Client: What is the target, and where is the site?

Consultant: It is TrmB, a transcriptional regulator from Pseudomonadota, possibly just one domain of it. The site spans helices, strands and loops. All structures and binding changes here are computed, with none confirmed by measurement.

Client: The target sequence is: MDHIDRNLLVALHQNAKTTVKALSERVGLSQPSCAERIKRLVERGVIEKFSIQLSPKAVGFPISAIVRVRPFPGEVARVEQVIRDIGEIVQCDKVTGEDAFFCRLHLRSIEELDHCLGRIAHYATTSTSIVRSMPVANRLPPLGGPAPRTSSPSTRP

The starting design, a 74-residue minibinder, is: GELSEKERMYIKLSELSAAFERPTAEEIIEEALEKAGGDPRIARNLVKQYKEMRRVMRELLEILPEEIEEERRQ

The two are predicted to dock like this:
Amino acid sequence: MDHIDRNLLVALHQNAKTTVKALSERVGLSQPSCAERIKRLVERGVIEKFSIQLSPKAVGFPISAIVRVRPFPGEVARVEQVIRDIGEIVQCDKVTGEDAFFCRLHLRSIEELDHCLGRIAHYATTSTSIVRSMPVANRLPPLGGPAPRTSSPSTRP
Amino acid sequence: GELSEKERMYIKLSELSAAFERPTAEEIIEEALEKAGGDPRIARNLVKQYKEMRRVMRELLEILPEEIEEERRQ
Repeated sequence: MDHIDRNLLVALHQNAKTTVKALSERVGLSQPSCAERIKRLVERGVIEKFSIQLSPKAVGFPISAIVRVRPFPGEVARVEQVIRDIGEIVQCDKVTGEDAFFCRLHLRSIEELDHCLGRIAHYATTSTSIVRSMPVANRLPPLGGPAPRTSSPSTRP
Repeated sequence: GELSEKERMYIKLSELSAAFERPTAEEIIEEALEKAGGDPRIARNLVKQYKEMRRVMRELLEILPEEIEEERRQ
């Protein structure tokens, strides 16, 4: 992945509806060359899909929570299945450590939280935190390389 | 005038929080045992989750007045 590809990814992340014409002008390529690069990024799985980013609050889900889930011994597979069946869980990472699952929930009400936790409680303990704000939203990782080192005269943090 | 969405949420949350605070410890344990089918580990966990819901609602009730006031400043 070269510098042109990185610039295309940044531009598409900012606005996925950006035209091939606008992208080609931004990176200094012909439109066919730009389109081929984007096609290749999709084919290689660098771009997984084109999608939308939803505002949960705007669609009636004003409460967000992070729920850490620790299955009872022998219940990991059961807990994983319960998590899959709870639609209010929009993201779940299975992680190392004693709290095997980290779940993000979007909820219409606090009653829905109670209901979701009750379904998990038969197989796991939980620890719940309400999301107060999101100082960093979904953004791209640093595609241009590592941050500069602090003690080098040629690099900065 | 009309209440904002967050003001309506605060009122409903206050009522729900009060309802969660009313049962005695014995009543909470009795209901948890019934829901757990008599399994003491599950019942203990259900009691813990009941208390977690109380805590979460109390924390939200402390946060929401500040958010309501901030919205009014816009």

Taking the best design so far as each trial's parent, does the K48R variant bind less well than its parent?

Consultant: No, just as well by prediction, so the parent stays. In the binder's third helix, Lys48 hydrogen-bonds to the backbone of target Thr126. Arginine keeps that bond and the positive charge, and its added packing against Thr125 brings no evident gain.

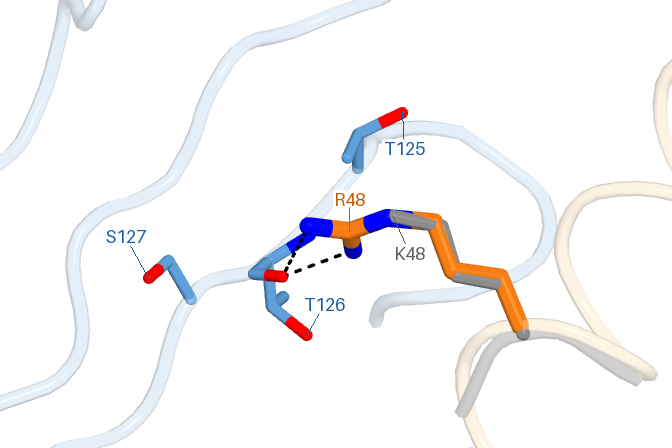
K48R near target Thr125, Thr126 and Ser127, with the old side chain gray, the new one orange and target residues blue. In every panel, a dashed line is a polar contact in that particular model; a bond that most other predictions lack is treated as absent in the text.

Client: Does the binder bind better with Q49K?

Consultant: No, it is predicted to be far worse, and the replacement is dropped. Gln49, in the third helix, rests against target Leu117. The lysine variant has no reliable modelled position on the target, so its contacts cannot tell us why.

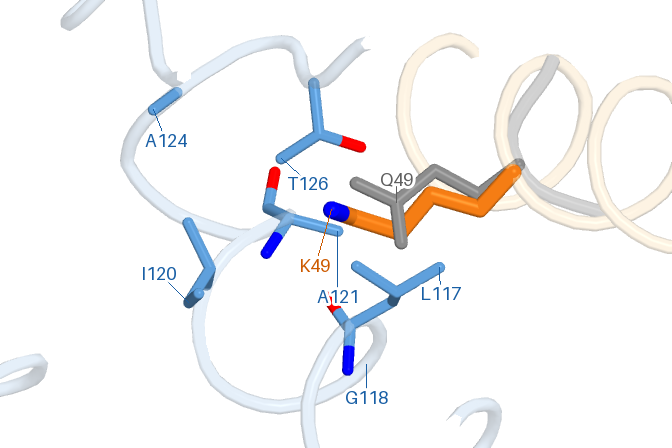
Q49K laid onto the parent's pose, near target Leu117, Gly118 and Ala121.

Client: Is P23K worth making?

Consultant: Not for binding; no change is expected, and the parent stays. This binder loop position makes no lasting target contact as proline or lysine. Binder Leu16 slips off target Ile110, apparently at little cost.

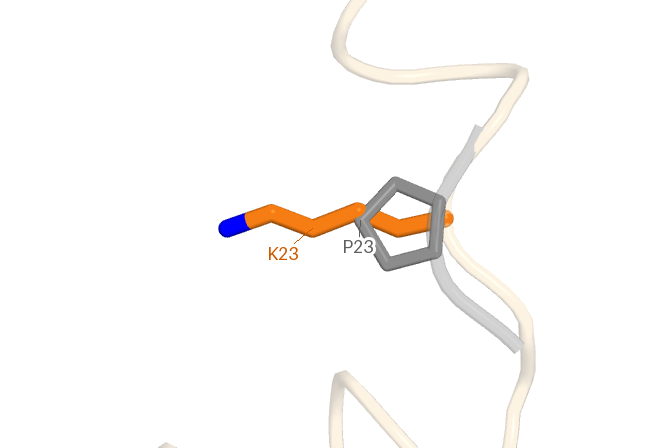
P23K, with no target residue close enough to draw.

Client: Is the L46V variant a stronger or weaker binder than the parent?

Consultant: Weaker, by prediction, so it is set aside. Leu46, in the third helix, only grazes target Ala121, as does valine. The contacts don't explain the drop, though valine is shorter and generally less comfortable in a helix.

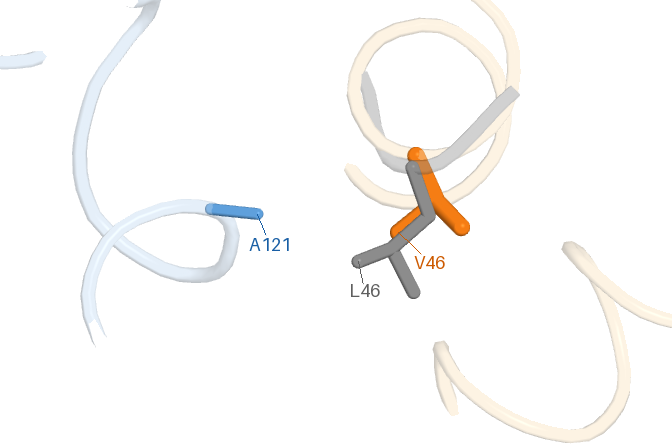
L46V beside target Ala121.

Client: Does the variant with L13Q and L46N bind less well than the parent?

Consultant: Yes, less well in the prediction, and neither is kept. Gln13, in the first helix, lies against target Ile110 as leucine did, and Asn46 still just brushes Ala121. Binder Leu60 loses target Ile130. Polar amides probably suit these nonpolar neighbours poorly, but neither replacement can be blamed alone.

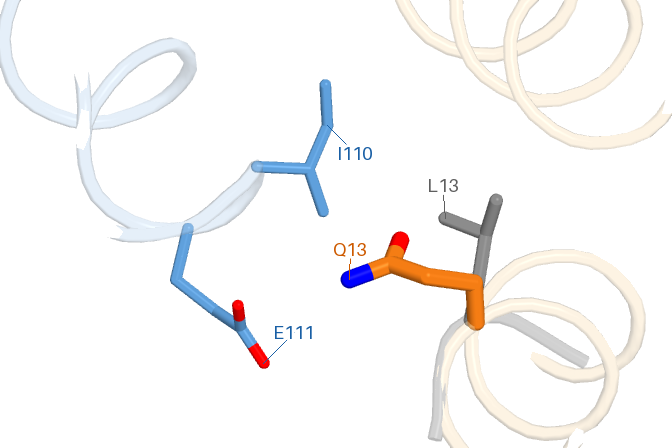
L13Q near target Ile110 and Glu111.

Client: Does the binder bind better with L16D and E67L?

Consultant: No, it is predicted to be worse, so the parent stays. Leu16, in the first helix, packs against target Ile110 and Glu111, whereas aspartate scarcely reaches Ile110. In the third helix, Glu67 had no steady contact and leucine only skims target Arg132. Binder Gln49 gains a backbone hydrogen bond to Gly118, while Lys48 loses its bond to Thr126. A negative charge near Glu111 may hurt, though the replacements aren't separated.

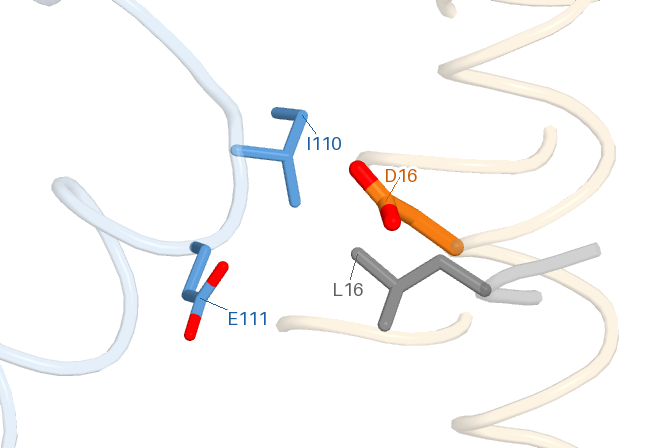
L16D near target Ile110 and Glu111.

Client: Are L16R and L46F worth making?

Consultant: Probably, yes. A gain in binding is predicted, and both enter the new parent. Arg16 gives up leucine's contact with target Ile110 but forms a salt bridge with Glu111. Phe46 spreads over target Gly118, Ala121 and His122, where leucine hardly touched. Binder Gln49 also gains hydrogen bonds to Asp114 and the Gly118 backbone. Opposite charges pair up, and small target residues leave room for a ring, so either replacement could be helping.

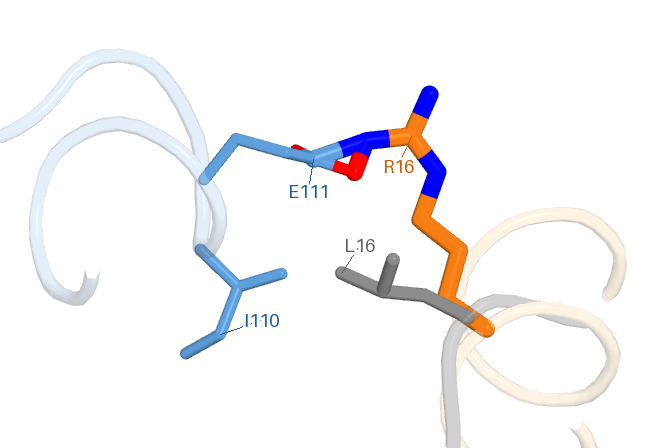
L16R near target Ile110 and Glu111.

Client: With R16M and E67L, is the binder stronger or weaker than this parent?

Consultant: Much weaker, by prediction, and both are dropped. Met16 packs against target Ile110 and Glu111 but cannot make arginine's salt bridge. Leu67 loses glutamate's faint contact with target Lys57. The lost bridge is a plausible cause, but binder Lys12 now pairs with Glu111 instead, and E67L could also be responsible.

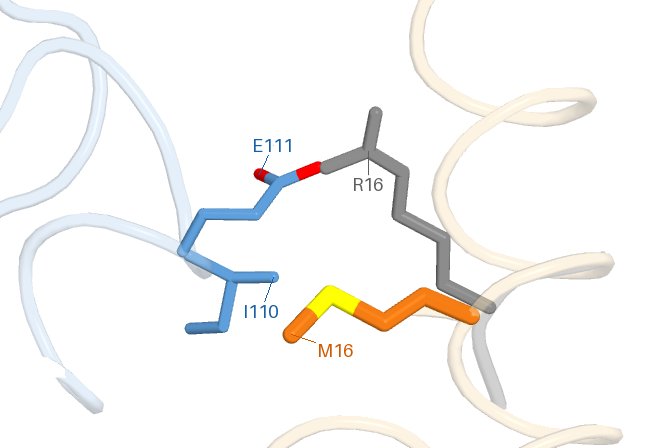
R16M near target Ile110 and Glu111.

Client: On the current parent, does the Q49K variant bind less well?

Consultant: No, it is predicted to bind better and becomes the parent. Glutamine hydrogen-bonded to target Asp114 and the Gly118 backbone. Lysine forms a salt bridge with Asp114 and lays its long chain against Leu117 and Gly118. Binder Glu52 and Val56 gain contact with Thr128, though Ile42 loses His122. The same replacement fared far worse on the starting design, so perhaps Arg16 and Phe46 seat the binder where lysine can reach the acid.

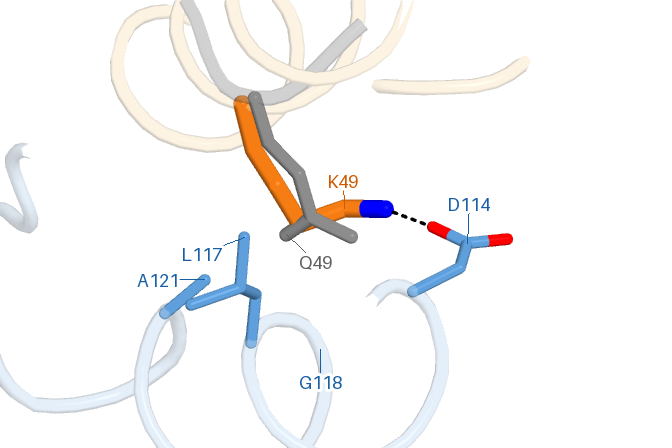
Q49K near target Asp114, Leu117, Gly118 and Ala121.

Client: Does this parent bind better with K48R?

Consultant: No, about the same is expected, so Lys48 stays. Arginine loses lysine's hydrogen bond to the target's Thr126 backbone and only brushes Thr125, while binder Glu52 gains packing on Thr126. Either basic residue seems acceptable here.

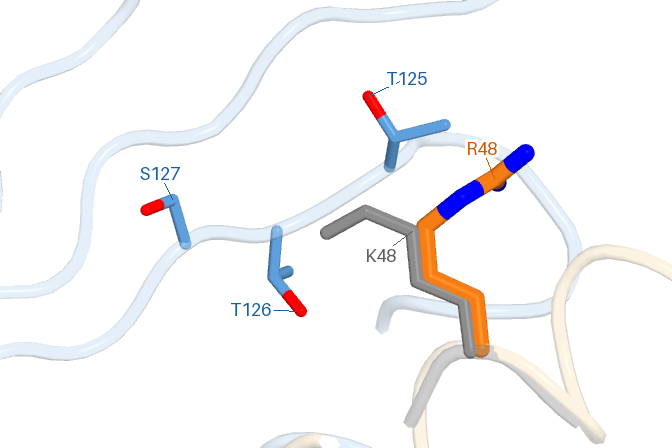
K48R near target Thr125, Thr126 and Ser127.

Client: Are R16Y and E52P worth making?

Consultant: Probably not; binding is predicted to fall steeply, and neither is kept. Arg16 paired with target Glu111, and Glu52, in the third helix, hydrogen-bonded to Thr126 and Thr128. The variant cannot be placed with confidence. Tyrosine lacks the charge and proline tends to break helices, so either might be the cause.

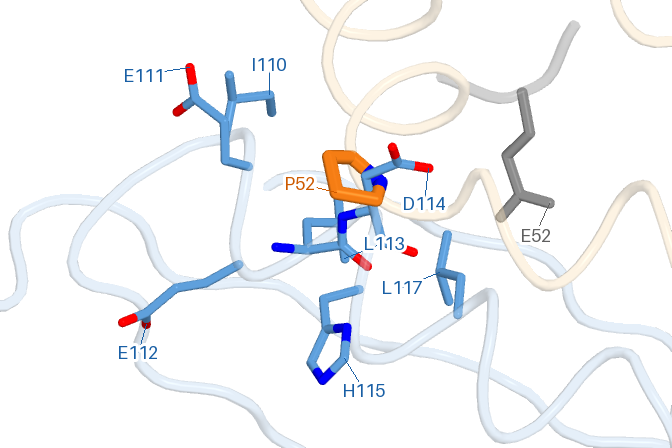
E52P laid onto the parent's pose, with target residues including Ile110, Glu111, Asp114 and Leu117.

Client: Is the S17Y variant stronger or weaker than the parent?

Consultant: Neither; it is predicted to be about on par, and Ser17 stays. This first-helix position has no steady hold on the target with either side chain, which may be why the added bulk matters little.

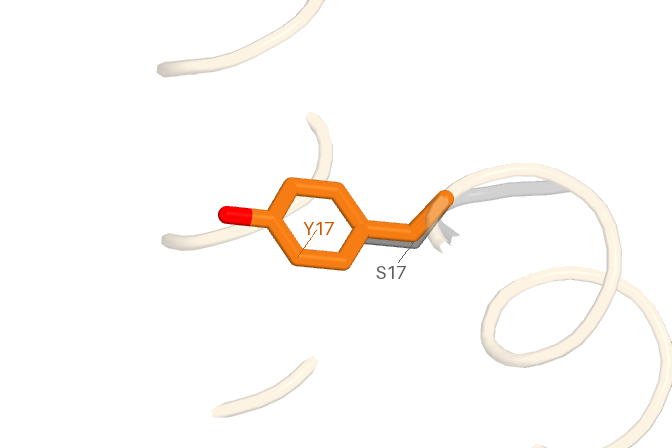
S17Y, with no target residue near enough to show.

Client: Does the E52L variant bind less well than the parent?

Consultant: Yes, far less well by prediction, so it is discarded. Glu52 hydrogen-bonds to target Thr126 and Thr128, including the Thr128 backbone, and packs against Ser127 and Thr128. Leucine keeps only the Thr128 packing, and binder Val56 and Leu60 lose their contacts with that strand. The strand's polar groups seem to need the hydrogen-bond acceptor that glutamate supplies.

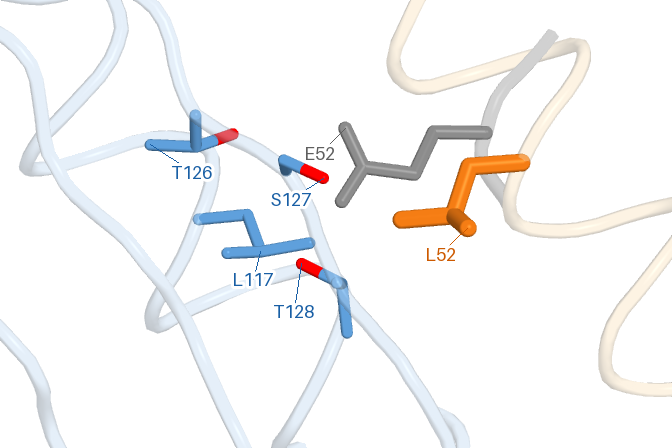
E52L near target Leu117, Thr126, Ser127 and Thr128.

Client: Does the binder bind better with R55P?

Consultant: No, the prediction is far worse, and Arg55 stays. From the third helix, it hydrogen-bonds to the backbone of target Thr128. The proline variant has no trustworthy pose. Proline cannot donate that bond and may kink the helix carrying most of the interface.

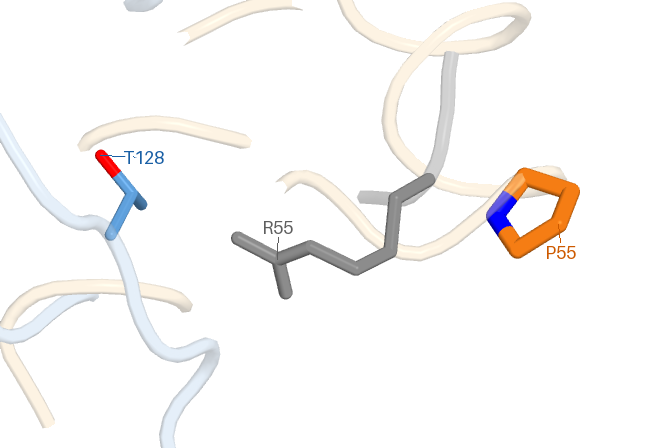
R55P laid onto the parent's pose, beside target Thr128.

Client: Are A19E and F20W worth making?

Consultant: Not for binding; no change is expected, so neither is carried forward. Both sit in the first helix. Position 19 has no regular target contact as alanine or glutamate, and Trp20 leans on target Asp114 as phenylalanine did. The larger ring appears to find nothing new.

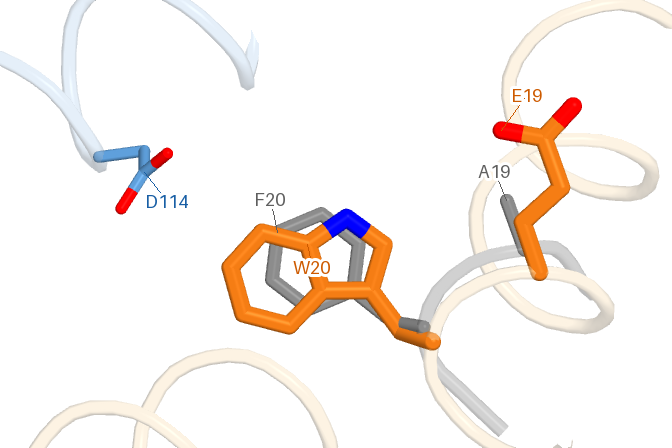
F20W and A19E, with target Asp114.

Client: Is the V56M variant stronger or weaker than the parent?

Consultant: Far weaker, the prediction says, and Val56 stays. In the third helix, valine fits against target Thr128 and Ile130. Methionine touches those and Ser129 too, but binder Glu52 loses its hydrogen bond to Thr126, and Met9 leaves target Pro62. The longer side chain may crowd the strand and shift the binder.

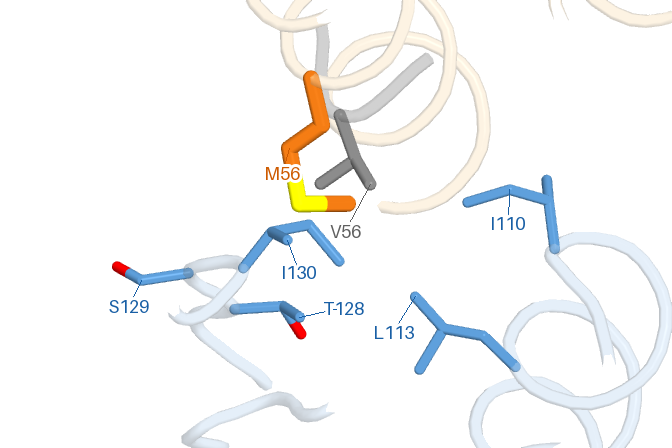
V56M near target Thr128, Ser129 and Ile130.

Client: Does the variant with K6L and E52W bind less well than the parent?

Consultant: Yes, it is predicted to bind less well, and both are dropped. Leu6, in the first helix, removes a positive charge near target Lys57 but makes no steady contact. Trp52 packs on Ser127 and Thr128 and bonds to the Thr126 backbone, yet loses glutamate's hydrogen bonds to Thr128. Binder Arg55 also lets go of Thr128, and Glu66 of Arg132. Given E52L, position 52 is the likelier cause, though K6L is untested alone.

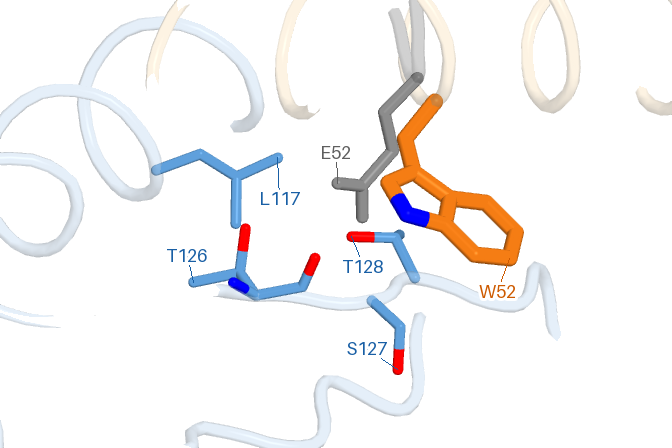
E52W near target Leu117, Thr126, Ser127 and Thr128.

Client: Which design is best overall?

Consultant: The one carrying L16R, L46F and Q49K, which has a confidently modelled interface and is predicted to bind better than the start. Its sequence is: GELSEKERMYIKLSERSAAFERPTAEEIIEEALEKAGGDPRIARNFVKKYKEMRRVMRELLEILPEEIEEERRQ

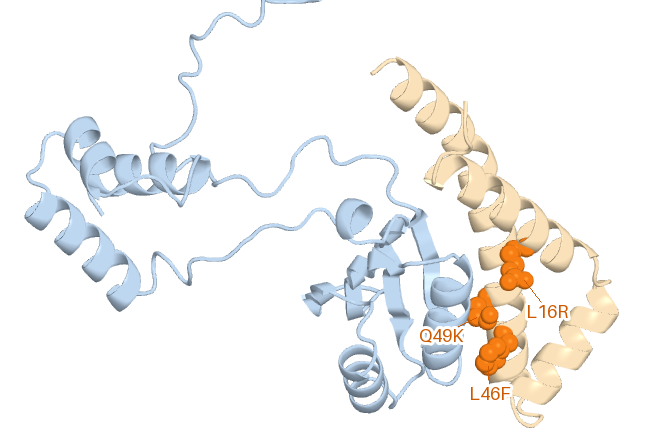
The final complex, with the target pale blue, the binder pale orange and side chains that differ from the start as orange spheres.

Client: So what does this target want from a binder?

Consultant: The predictions favor positive side chains facing the acids on its helix: binder Arg16 for Glu111 and Lys49 for Asp114. They favor an aromatic ring at 46, over Gly118, Ala121 and His122. Arg16 and Phe46 arrived together, and Lys49 helps only in the design containing them.

Along the target's strand, they favor glutamate at binder position 52 for Thr126 and Thr128, arginine at 55 for the Thr128 backbone, and compact valine at 56. Position 48 accepts lysine or arginine. Binder Leu13, Met53 and Met57 cover target Ile110, and Asn45 bonds to the Ala121 and Ala124 backbones, though none is varied alone.

The predictions argue against proline in the third helix, leucine or tryptophan at 52, methionine at 56, smaller residues at 46 and probably an acid at 16. The replacements tried at 17, 19, 20 and 23 offer no expected gain.